The surface this binder covers is a stretch of helix and the long, proline-rich loop that follows it on the target, a phage gp6-like head-tail connector protein. The binder is a nanobody, and its three variable loops are called CDR1, CDR2 and CDR3. Every structure and effect described here is computed, with designs judged at their predicted interfaces, and none is measured.

Target sequence: MPMPTLADLKTHLRIRHGHEDADLQMKLDAAIDNASQFINRPIPWTDEAGDPVDVPNSVRLGILIIAAELYSNREQSVVGTIYTSIPKAENMLHFYRVGLGI

Starting nanobody: QVQLVESGGGLVQAGGSLRLSCAASGSIDYIVTMGWYRQAPGKQRELVATIDSFGSTYYADSVKGRFTISRDNAKNTVYLQMNSLKPEDTAVYYCRHLIRNGTPVGSYWGQGTQVTVSS

Computed backbone of the complex, before any changes:
């Protein structure tokens, strides 16, 4: 049940106002989708009873890192593009990847 | 407001086939998993089959090789093709979706449809 929330993302970014909430939520949703594609499973994934598994803290952090990159790249386009790789997020997510082959 | 509508249940002879359908409507951002559960009289509800948003499927051992779950994303509809039906498959079958709307995740259930398999 501990999906990262909009509040968690705002805390991660040190944002205290509400007037970017719609944009931040869109970026959080994109980050969840991106992380899900990386680990090759839905977030949350389910147990054998079909119930949602609590999202691991590293997966939560990986999602927040991705969302922060989406936010920062928009904010930093004026000075020059930081080709911020997502290896930091990938390092957080890698342990939970499935379907990597036999 | 998410609504699940089931169809396709009924009475069938052993060895026969039925196809269940469950259409989802309402405010749906992301369907994590679609699934079928069943409850026979005097038994606990049990998972029959699931299909997740990545197309990965799970089947209970009792139905493997006989039942096939599939989905039509354009219609937000999940199907259960039930072949080689046995009297022990008699149950109320429930459609269930695990849905993420924003970040909250919830289970949504259909009303149930009776499947009765006679010998």
């Amino acid at each position: 049940m501990p999906m990262p929330t909009l509040a968690d993302l705002k805390t991660h970014l040190r944002i205290r106002h509400g007037h970017e909430d719609a944009d931040l939520q869109m970026k959080l949703d994109a980050a969840i989708d991106n992380a899900s594609q990386f680990i090759n499973r839905p977030i949350p994934w389910t147990d054998e009873a079909g119930d949602p598994v609590d999202v691991p803290n590293s997966v939560r952090l990986g999602i927040l890192i991705i969302a922060a990159e989406l936010y920062s790249n928009r904010e930093q386009s004026v000075v020059g593009t930081i080709y911020t790789s997502i290896p930091k997020a990938e390092n957080m997510l890698h342990f939970y990847r499935v379907g990597l082959g036999i | 407001q998410v609504q699940l509508v089931e169809s396709g249940g009924g009475l069938v002879q052993a060895g026969g086939s039925l196809r269940l359908s469950c259409a989802a409507s309402g405010s749906i951002d992301y369907i994590v998993t679609m699934g079928w559960y069943r409850q026979a009289p005097g038994k606990q509800r049990e998972l029959v089959a699931t299909i997740d948003s990545f197309g990965s499927t799970y089947y209970a051992d009792s139905v493997k090789g006989r039942f096939t779950i599939s989905r039509d994303n354009a219609k937000n509809t999940v199907y259960l093709q039930m072949n080689s039906l046995k009297p022990e498959d008699t149950a109320v079958y429930y459609c269930r979706h695990l849905i993420r709307n924003g970040t909250p995740v919830g289970s949504y259930w259909g009303q149930g449809t009776q499947v009765t398999v006679s010998s």

Residues are numbered sequentially along each chain, without an antibody numbering scheme. Substitutions are always in the binder. Each step is made on, and compared with, the working design, meaning the best one so far.

## Step 1: positions 32 and 58

What happens when p.Val32Ile in CDR1 is combined with p.Tyr58Asn in CDR2?

Computed binding goes up, and both substitutions enter the working design. The binder's Ile32 lies against target Pro42 and Pro44, as valine did, with a little more hydrocarbon to offer their rings. Tyr58 only grazed target Glu48, whereas the amide of Asn58 forms a hydrogen bond with its backbone. Either change could account for the gain, since neither is tested alone.

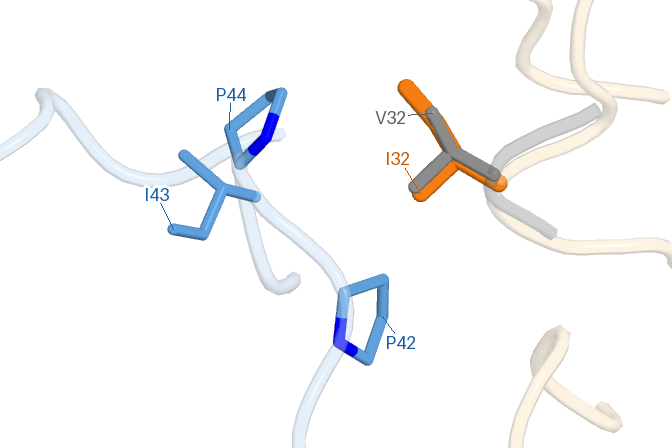
Close-up of p.Val32Ile beside target Pro42, Ile43 and Pro44, with the old side chain in gray, the new one in orange and target residues in blue. Each close-up shows one of several predicted models, with close polar atoms joined by dashes; the text counts only contacts that most of the models share.

## Step 2: position 100

How does the design respond to p.Arg100Gln in CDR3?

It is far less likely to bind, by the model, so arginine stays. In the working design, Arg100 forms a salt bridge with target Asp33 and a hydrogen bond to the backbone of target Ile43. Glutamine makes neither and merely brushes target Met3 and Ile43. Shorter and uncharged, it probably cannot stand in for arginine's far-reaching guanidinium group.

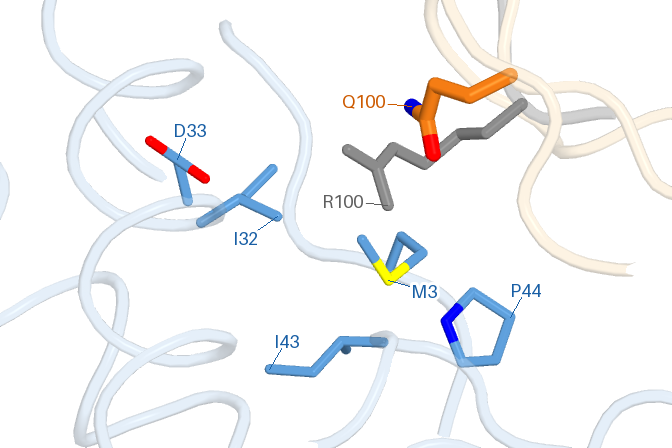
The p.Arg100Gln substitution near target Met3, Asp33 and Ile43.

## Step 3: positions 53 and 100

What is the effect of p.Ser53Arg in CDR2 together with p.Arg100Ile in CDR3?

Predicted binding is sharply reduced, and the pair is dropped. Ser53 had only slight contact with target Pro42, while Arg53 gains a salt bridge with target Asp33 and a hydrogen bond to target Ser36. Ile100, however, gives up arginine's bonds to target Asp33 and Ile43, and the binder's Asn58 loses its bond to target Glu48. Supplying Asp33 with another partner appears not to offset these losses, though the value of Arg53 alone is unknown.

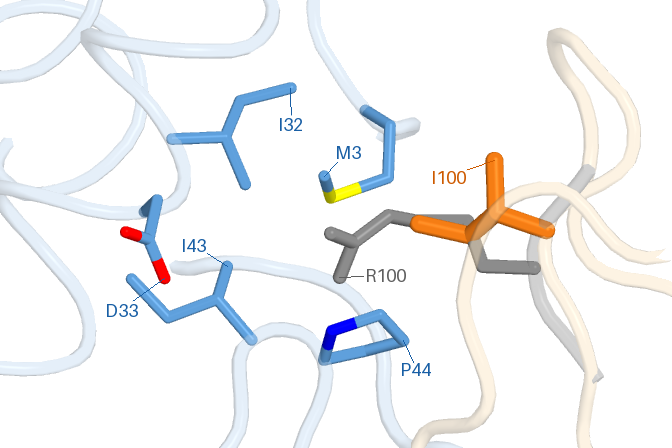
The p.Arg100Ile substitution near target Asp33 and Ile43.

## Step 4: positions 30 and 50

How do p.Tyr30Val in CDR1 and p.Thr50Ser in CDR2 fare together?

They are predicted to be harmless but bring no clear gain, so neither is kept. Tyr30 skims target Ser36 and Pro42, and valine skims target Asp33 instead. Thr50 is in faint contact with target Gly50, while serine has no lasting partner. Both positions seem peripheral, so shrinking them removes little.

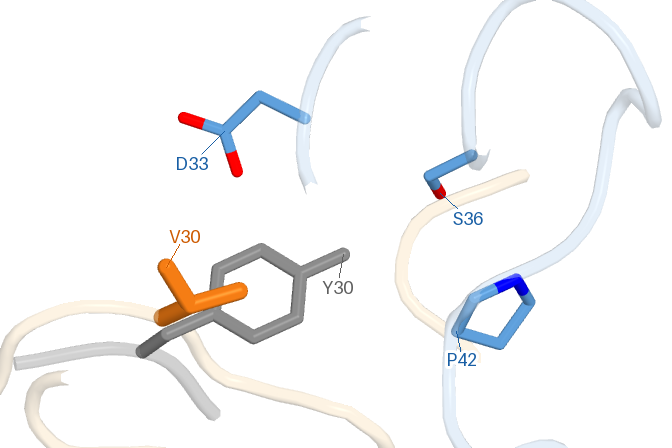
The p.Tyr30Val substitution near target Asp33, Ser36 and Pro42.

## Step 5: position 32

What does p.Ile32Leu do in CDR1?

Computed binding goes down, and isoleucine is retained. The nanobody adopts a different pose, with Leu32 against target Asp33 and Gln37 rather than Pro42 and Pro44. Leucine has the same atoms as isoleucine but branches farther from the backbone. That shape may hold the prolines less securely in this design, although the changed pose makes a local explanation uncertain.

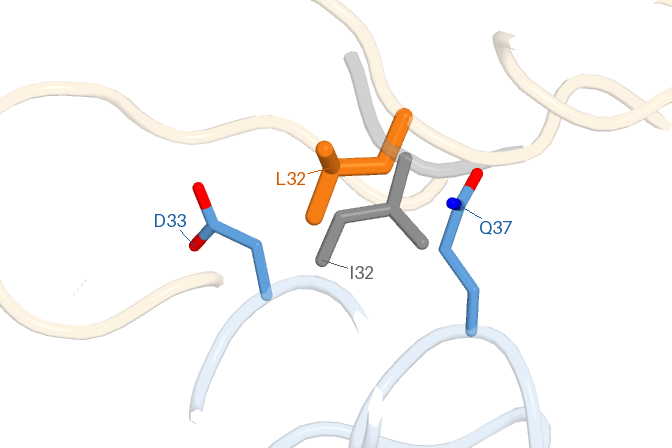
The p.Ile32Leu substitution near target Asp33 and Gln37, with the old binder laid onto the new pose.

## Step 6: position 50

What follows from p.Thr50Leu in CDR2?

Predicted binding is essentially unchanged, and the working design keeps threonine. The larger, nonpolar leucine turns a glancing touch on target Gly50 into real packing. Glycine has no side chain to bury, which may be why the closer contact earns nothing.

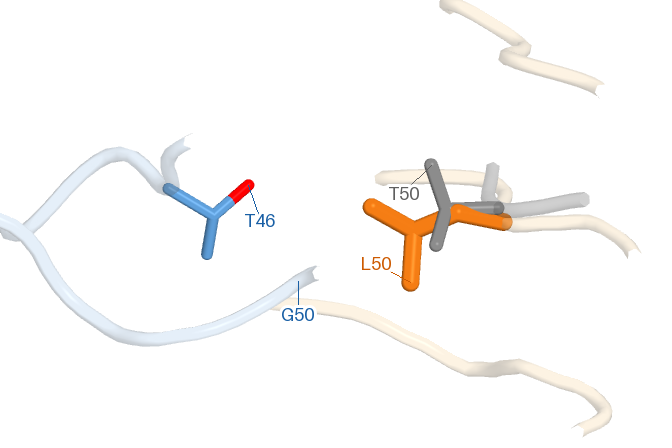
The p.Thr50Leu substitution near target Thr46 and Gly50.

## Step 7: position 96

How does p.Arg96Pro, at the base of CDR3, affect the design?

It is predicted to be very harmful and is discarded. Arg96 donates a hydrogen bond to the backbone of target Gly50 and pairs with the negative charge of target Asp51. Proline can do neither, and it also constrains the binder's backbone. The model finds no reliable placement for this variant, so its contacts cannot be read.

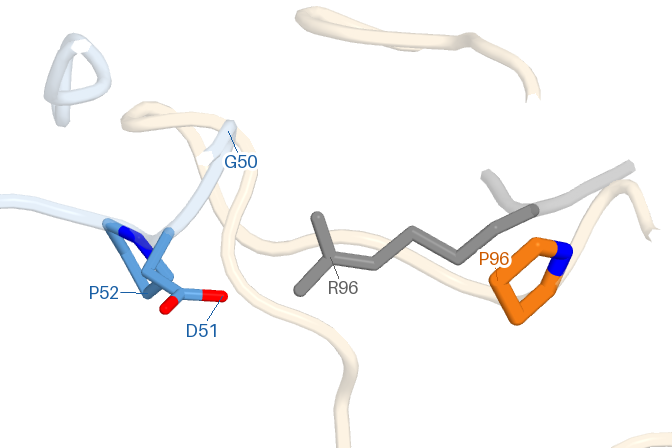
The p.Arg96Pro variant laid onto the earlier design's pose, near target Gly50, Asp51 and Pro52.

## Step 8: position 102

What comes of p.Gly102His in CDR3?

The nanobody is more likely to bind, by the model, and His102 joins the working design. Glycine had no consistent contact with the target. Histidine rests against Gln25 and Asp29 on the target helix and forms a hydrogen bond with Asp29. A ring that can both pack and donate a hydrogen bond plausibly suits this polar, acidic patch, extending the interface.

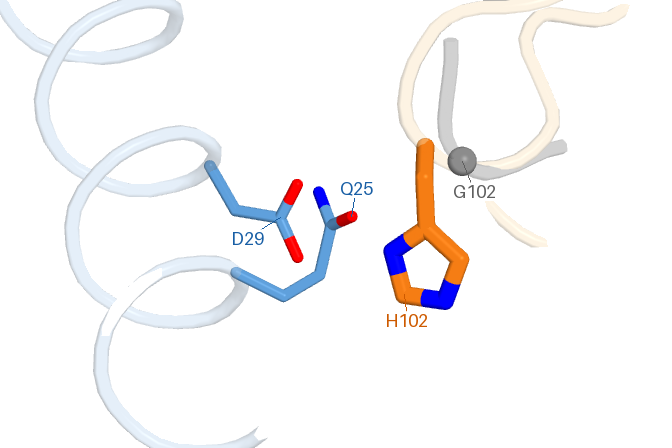
The p.Gly102His substitution beside target Gln25 and Asp29.

## Step 9: position 50

Does p.Thr50Ala in CDR2 make a difference?

Computed binding stays about level, so the substitution is not adopted. Alanine lacks threonine's hydroxyl group and loses its light touch on target Gly50. With serine and leucine also tolerated, the binder's position 50 appears to contribute little.

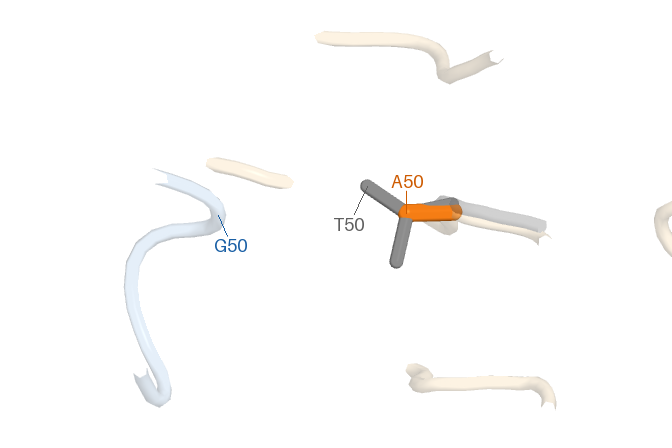
The p.Thr50Ala substitution near target Gly50.

## Step 10: position 30

How does the design fare with p.Tyr30Ser in CDR1?

The substitution is predicted to be harmless, without being helpful, and tyrosine remains. Serine gives up the ring's marginal contacts with target Ser36 and Pro42, while elsewhere the binder's Arg100 settles against the target's Ile32. As in step 4, the aromatic ring seems dispensable.

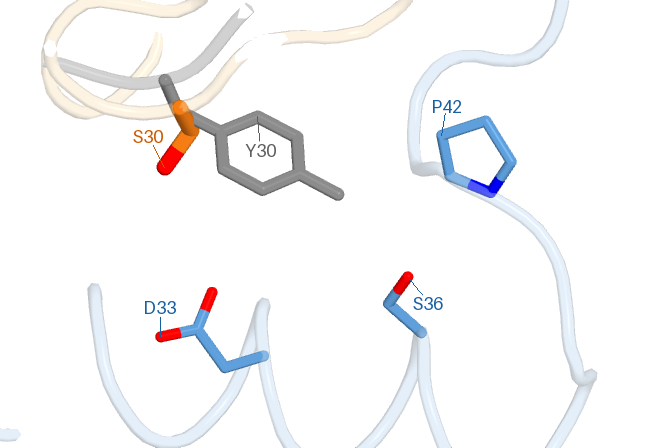
The p.Tyr30Ser substitution near target Asp33, Ser36 and Pro42.

## Step 11: position 32

What does p.Ile32Leu do now that the working design carries His102?

Predicted binding is about the same, and the working design stays as it is. The binder's Leu32 packs against target Pro44, though it lacks isoleucine's contact with Pro42. The only difference in sequence from step 5 is His102, whose hold on the helix may steady the pose enough to accommodate leucine. A substitution's effect can depend on the rest of the binder.

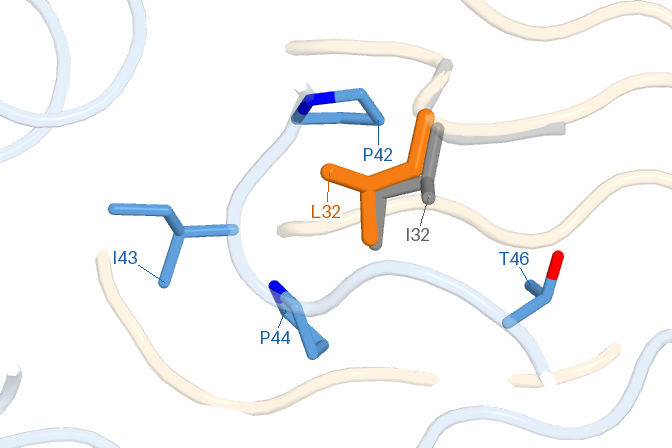
The p.Ile32Leu substitution near target Pro42 and Pro44.

## Step 12: positions 54 and 103

What results from pairing p.Phe54Val in CDR2 with p.Thr103Met in CDR3?

Computed binding goes down steeply, and both are rejected. The ring of Phe54 spreads across target Ser36, Gln37, Asn40, Arg41 and Pro42, where the helix turns into the loop. Valine is much smaller and scarcely reaches Asn40 and Pro42. Meanwhile, Met103 fails to maintain threonine's packing against target Met3. Losing the broad aromatic contact is the likelier cause, but the two effects cannot be separated.

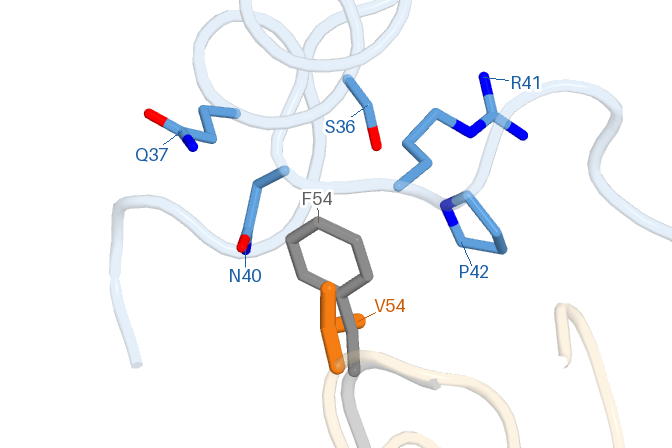
The p.Phe54Val substitution near target Ser36, Gln37, Asn40, Arg41 and Pro42.

## Step 13: position 98

What is the consequence of p.Leu98Lys in CDR3?

By the model, the variant is much less likely to bind, so leucine is kept. Leu98 makes a nonpolar contact with target Pro52, whereas the lysine variant cannot be positioned with confidence. One possible reason is that a charged amine is costly to bury beside a proline ring, even with acidic target residues nearby.

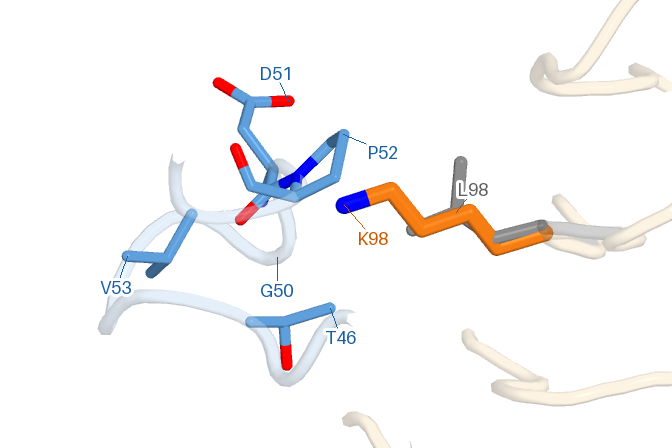
The p.Leu98Lys variant laid onto the earlier design's pose, near target Gly50, Asp51 and Pro52.

## Step 14: position 103

What changes with p.Thr103Ser in CDR3?

Predicted binding is improved, and Ser103 is carried forward. Threonine leaned on target Met3, while serine forms a hydrogen bond with the backbone of target Pro4 and packs against target Thr5. Serine keeps the hydroxyl but lacks the methyl group, which may let it sit closer to the target's N-terminal backbone.

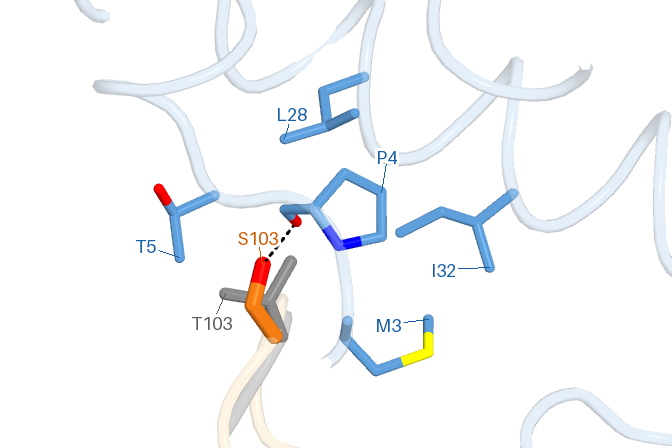
The p.Thr103Ser substitution beside target Met3, Pro4 and Thr5.

## Step 15: position 96

How does p.Arg96Leu in CDR3 turn out?

Predicted binding is greatly reduced, and Arg96 stays. Leucine cannot reproduce the hydrogen bond to target Gly50 or the salt bridge with target Asp51, and no trustworthy pose emerges. Because leucine lacks proline's backbone constraint, the similar result in step 7 points to the loss of arginine's charged, hydrogen-bonding tip as the shared cause.

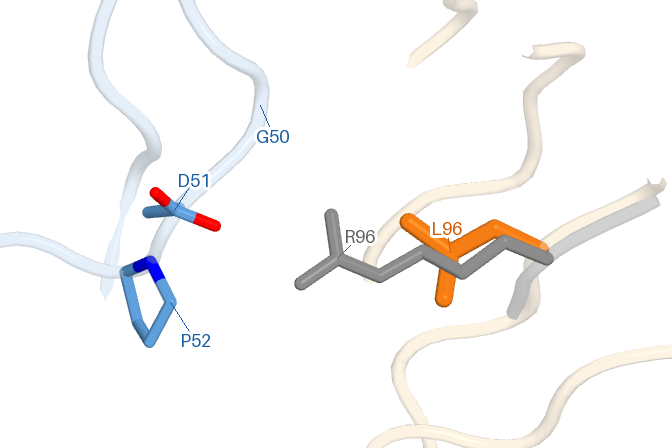
The p.Arg96Leu variant laid onto the earlier design's pose, near target Gly50, Asp51 and Pro52.

## Step 16: position 100

What effect does p.Arg100Tyr have in CDR3?

It is predicted to be strongly harmful and is not kept. Tyrosine forms a hydrogen bond with target Asp29 and packs against target Asp29 and Ile32, but arginine's bond to the backbone of target Ile43 is gone. The binder also loses the packing of Ser103 on target Thr5 and of Val105 on target Pro52. Arg100 has no steady salt bridge with target Asp33 in this working design, so the Ile43 bond, lost with every replacement tried, may be what matters most.

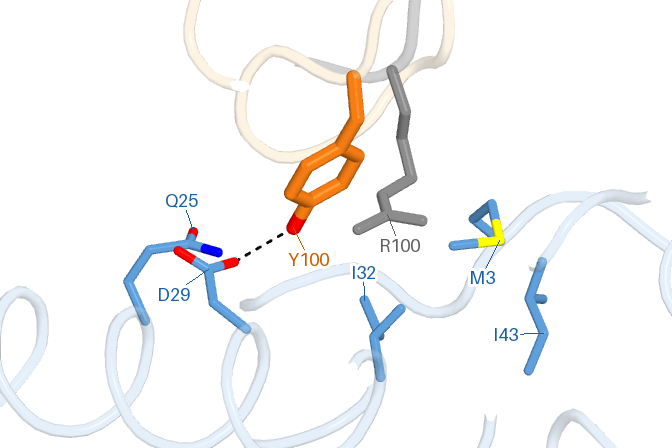
The p.Arg100Tyr substitution near target Asp29, Ile32 and Ile43.

## The resulting design

The best design overall is the one from step 14, carrying p.Val32Ile, p.Tyr58Asn, p.Gly102His and p.Thr103Ser. Its computed binding is far better than that of the starting nanobody, and its interface is predicted with confidence.

Final nanobody: QVQLVESGGGLVQAGGSLRLSCAASGSIDYIITMGWYRQAPGKQRELVATIDSFGSTNYADSVKGRFTISRDNAKNTVYLQMNSLKPEDTAVYYCRHLIRNHSPVGSYWGQGTQVTVSS

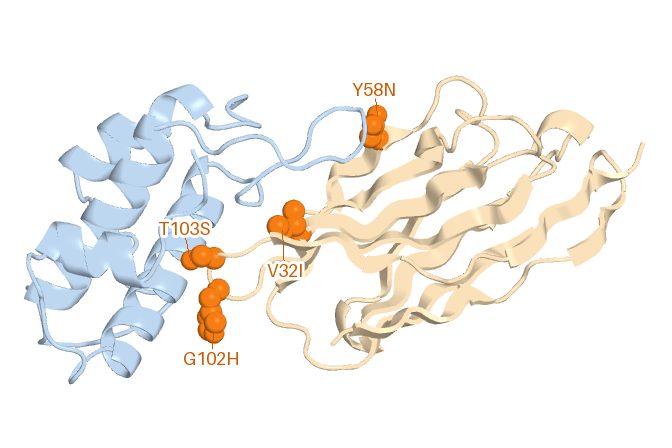
The whole final complex, with the target in pale blue, the binder in pale orange and side chains that differ from the start as orange spheres.

## What this target wants from a binder

The predictions favor a binder that covers the target loop's prolines with nonpolar side chains and offers hydrogen bonds to its backbone. The binder's Ile32 lies on target Pro42 and Pro44, and its Leu98 on target Pro52. Aromatic Phe54 spans the junction of helix and loop, though it is only ever replaced as part of a pair. Arginine is favored at binder position 96, facing target Gly50 and Asp51, and at position 100, reaching target Ile43.

Around this core, the model rewards polar side chains that fit: His102 at target Asp29, the small Ser103 at target Pro4 and, in combination with binder Ile32, Asn58 at target Glu48. The binder's Tyr37, Leu47, Asp52 and Val105 also contact the target loop but are untested. Binder positions 30 and 50 accept every substitution tried, with no predicted gain.

The predictions argue against replacing either key arginine, putting lysine at position 98, or shrinking Phe54 while placing methionine at position 103. Leucine at binder position 32 is at best neutral. New contacts are no guarantee of better computed binding, especially when they come at the cost of the bond to target Ile43.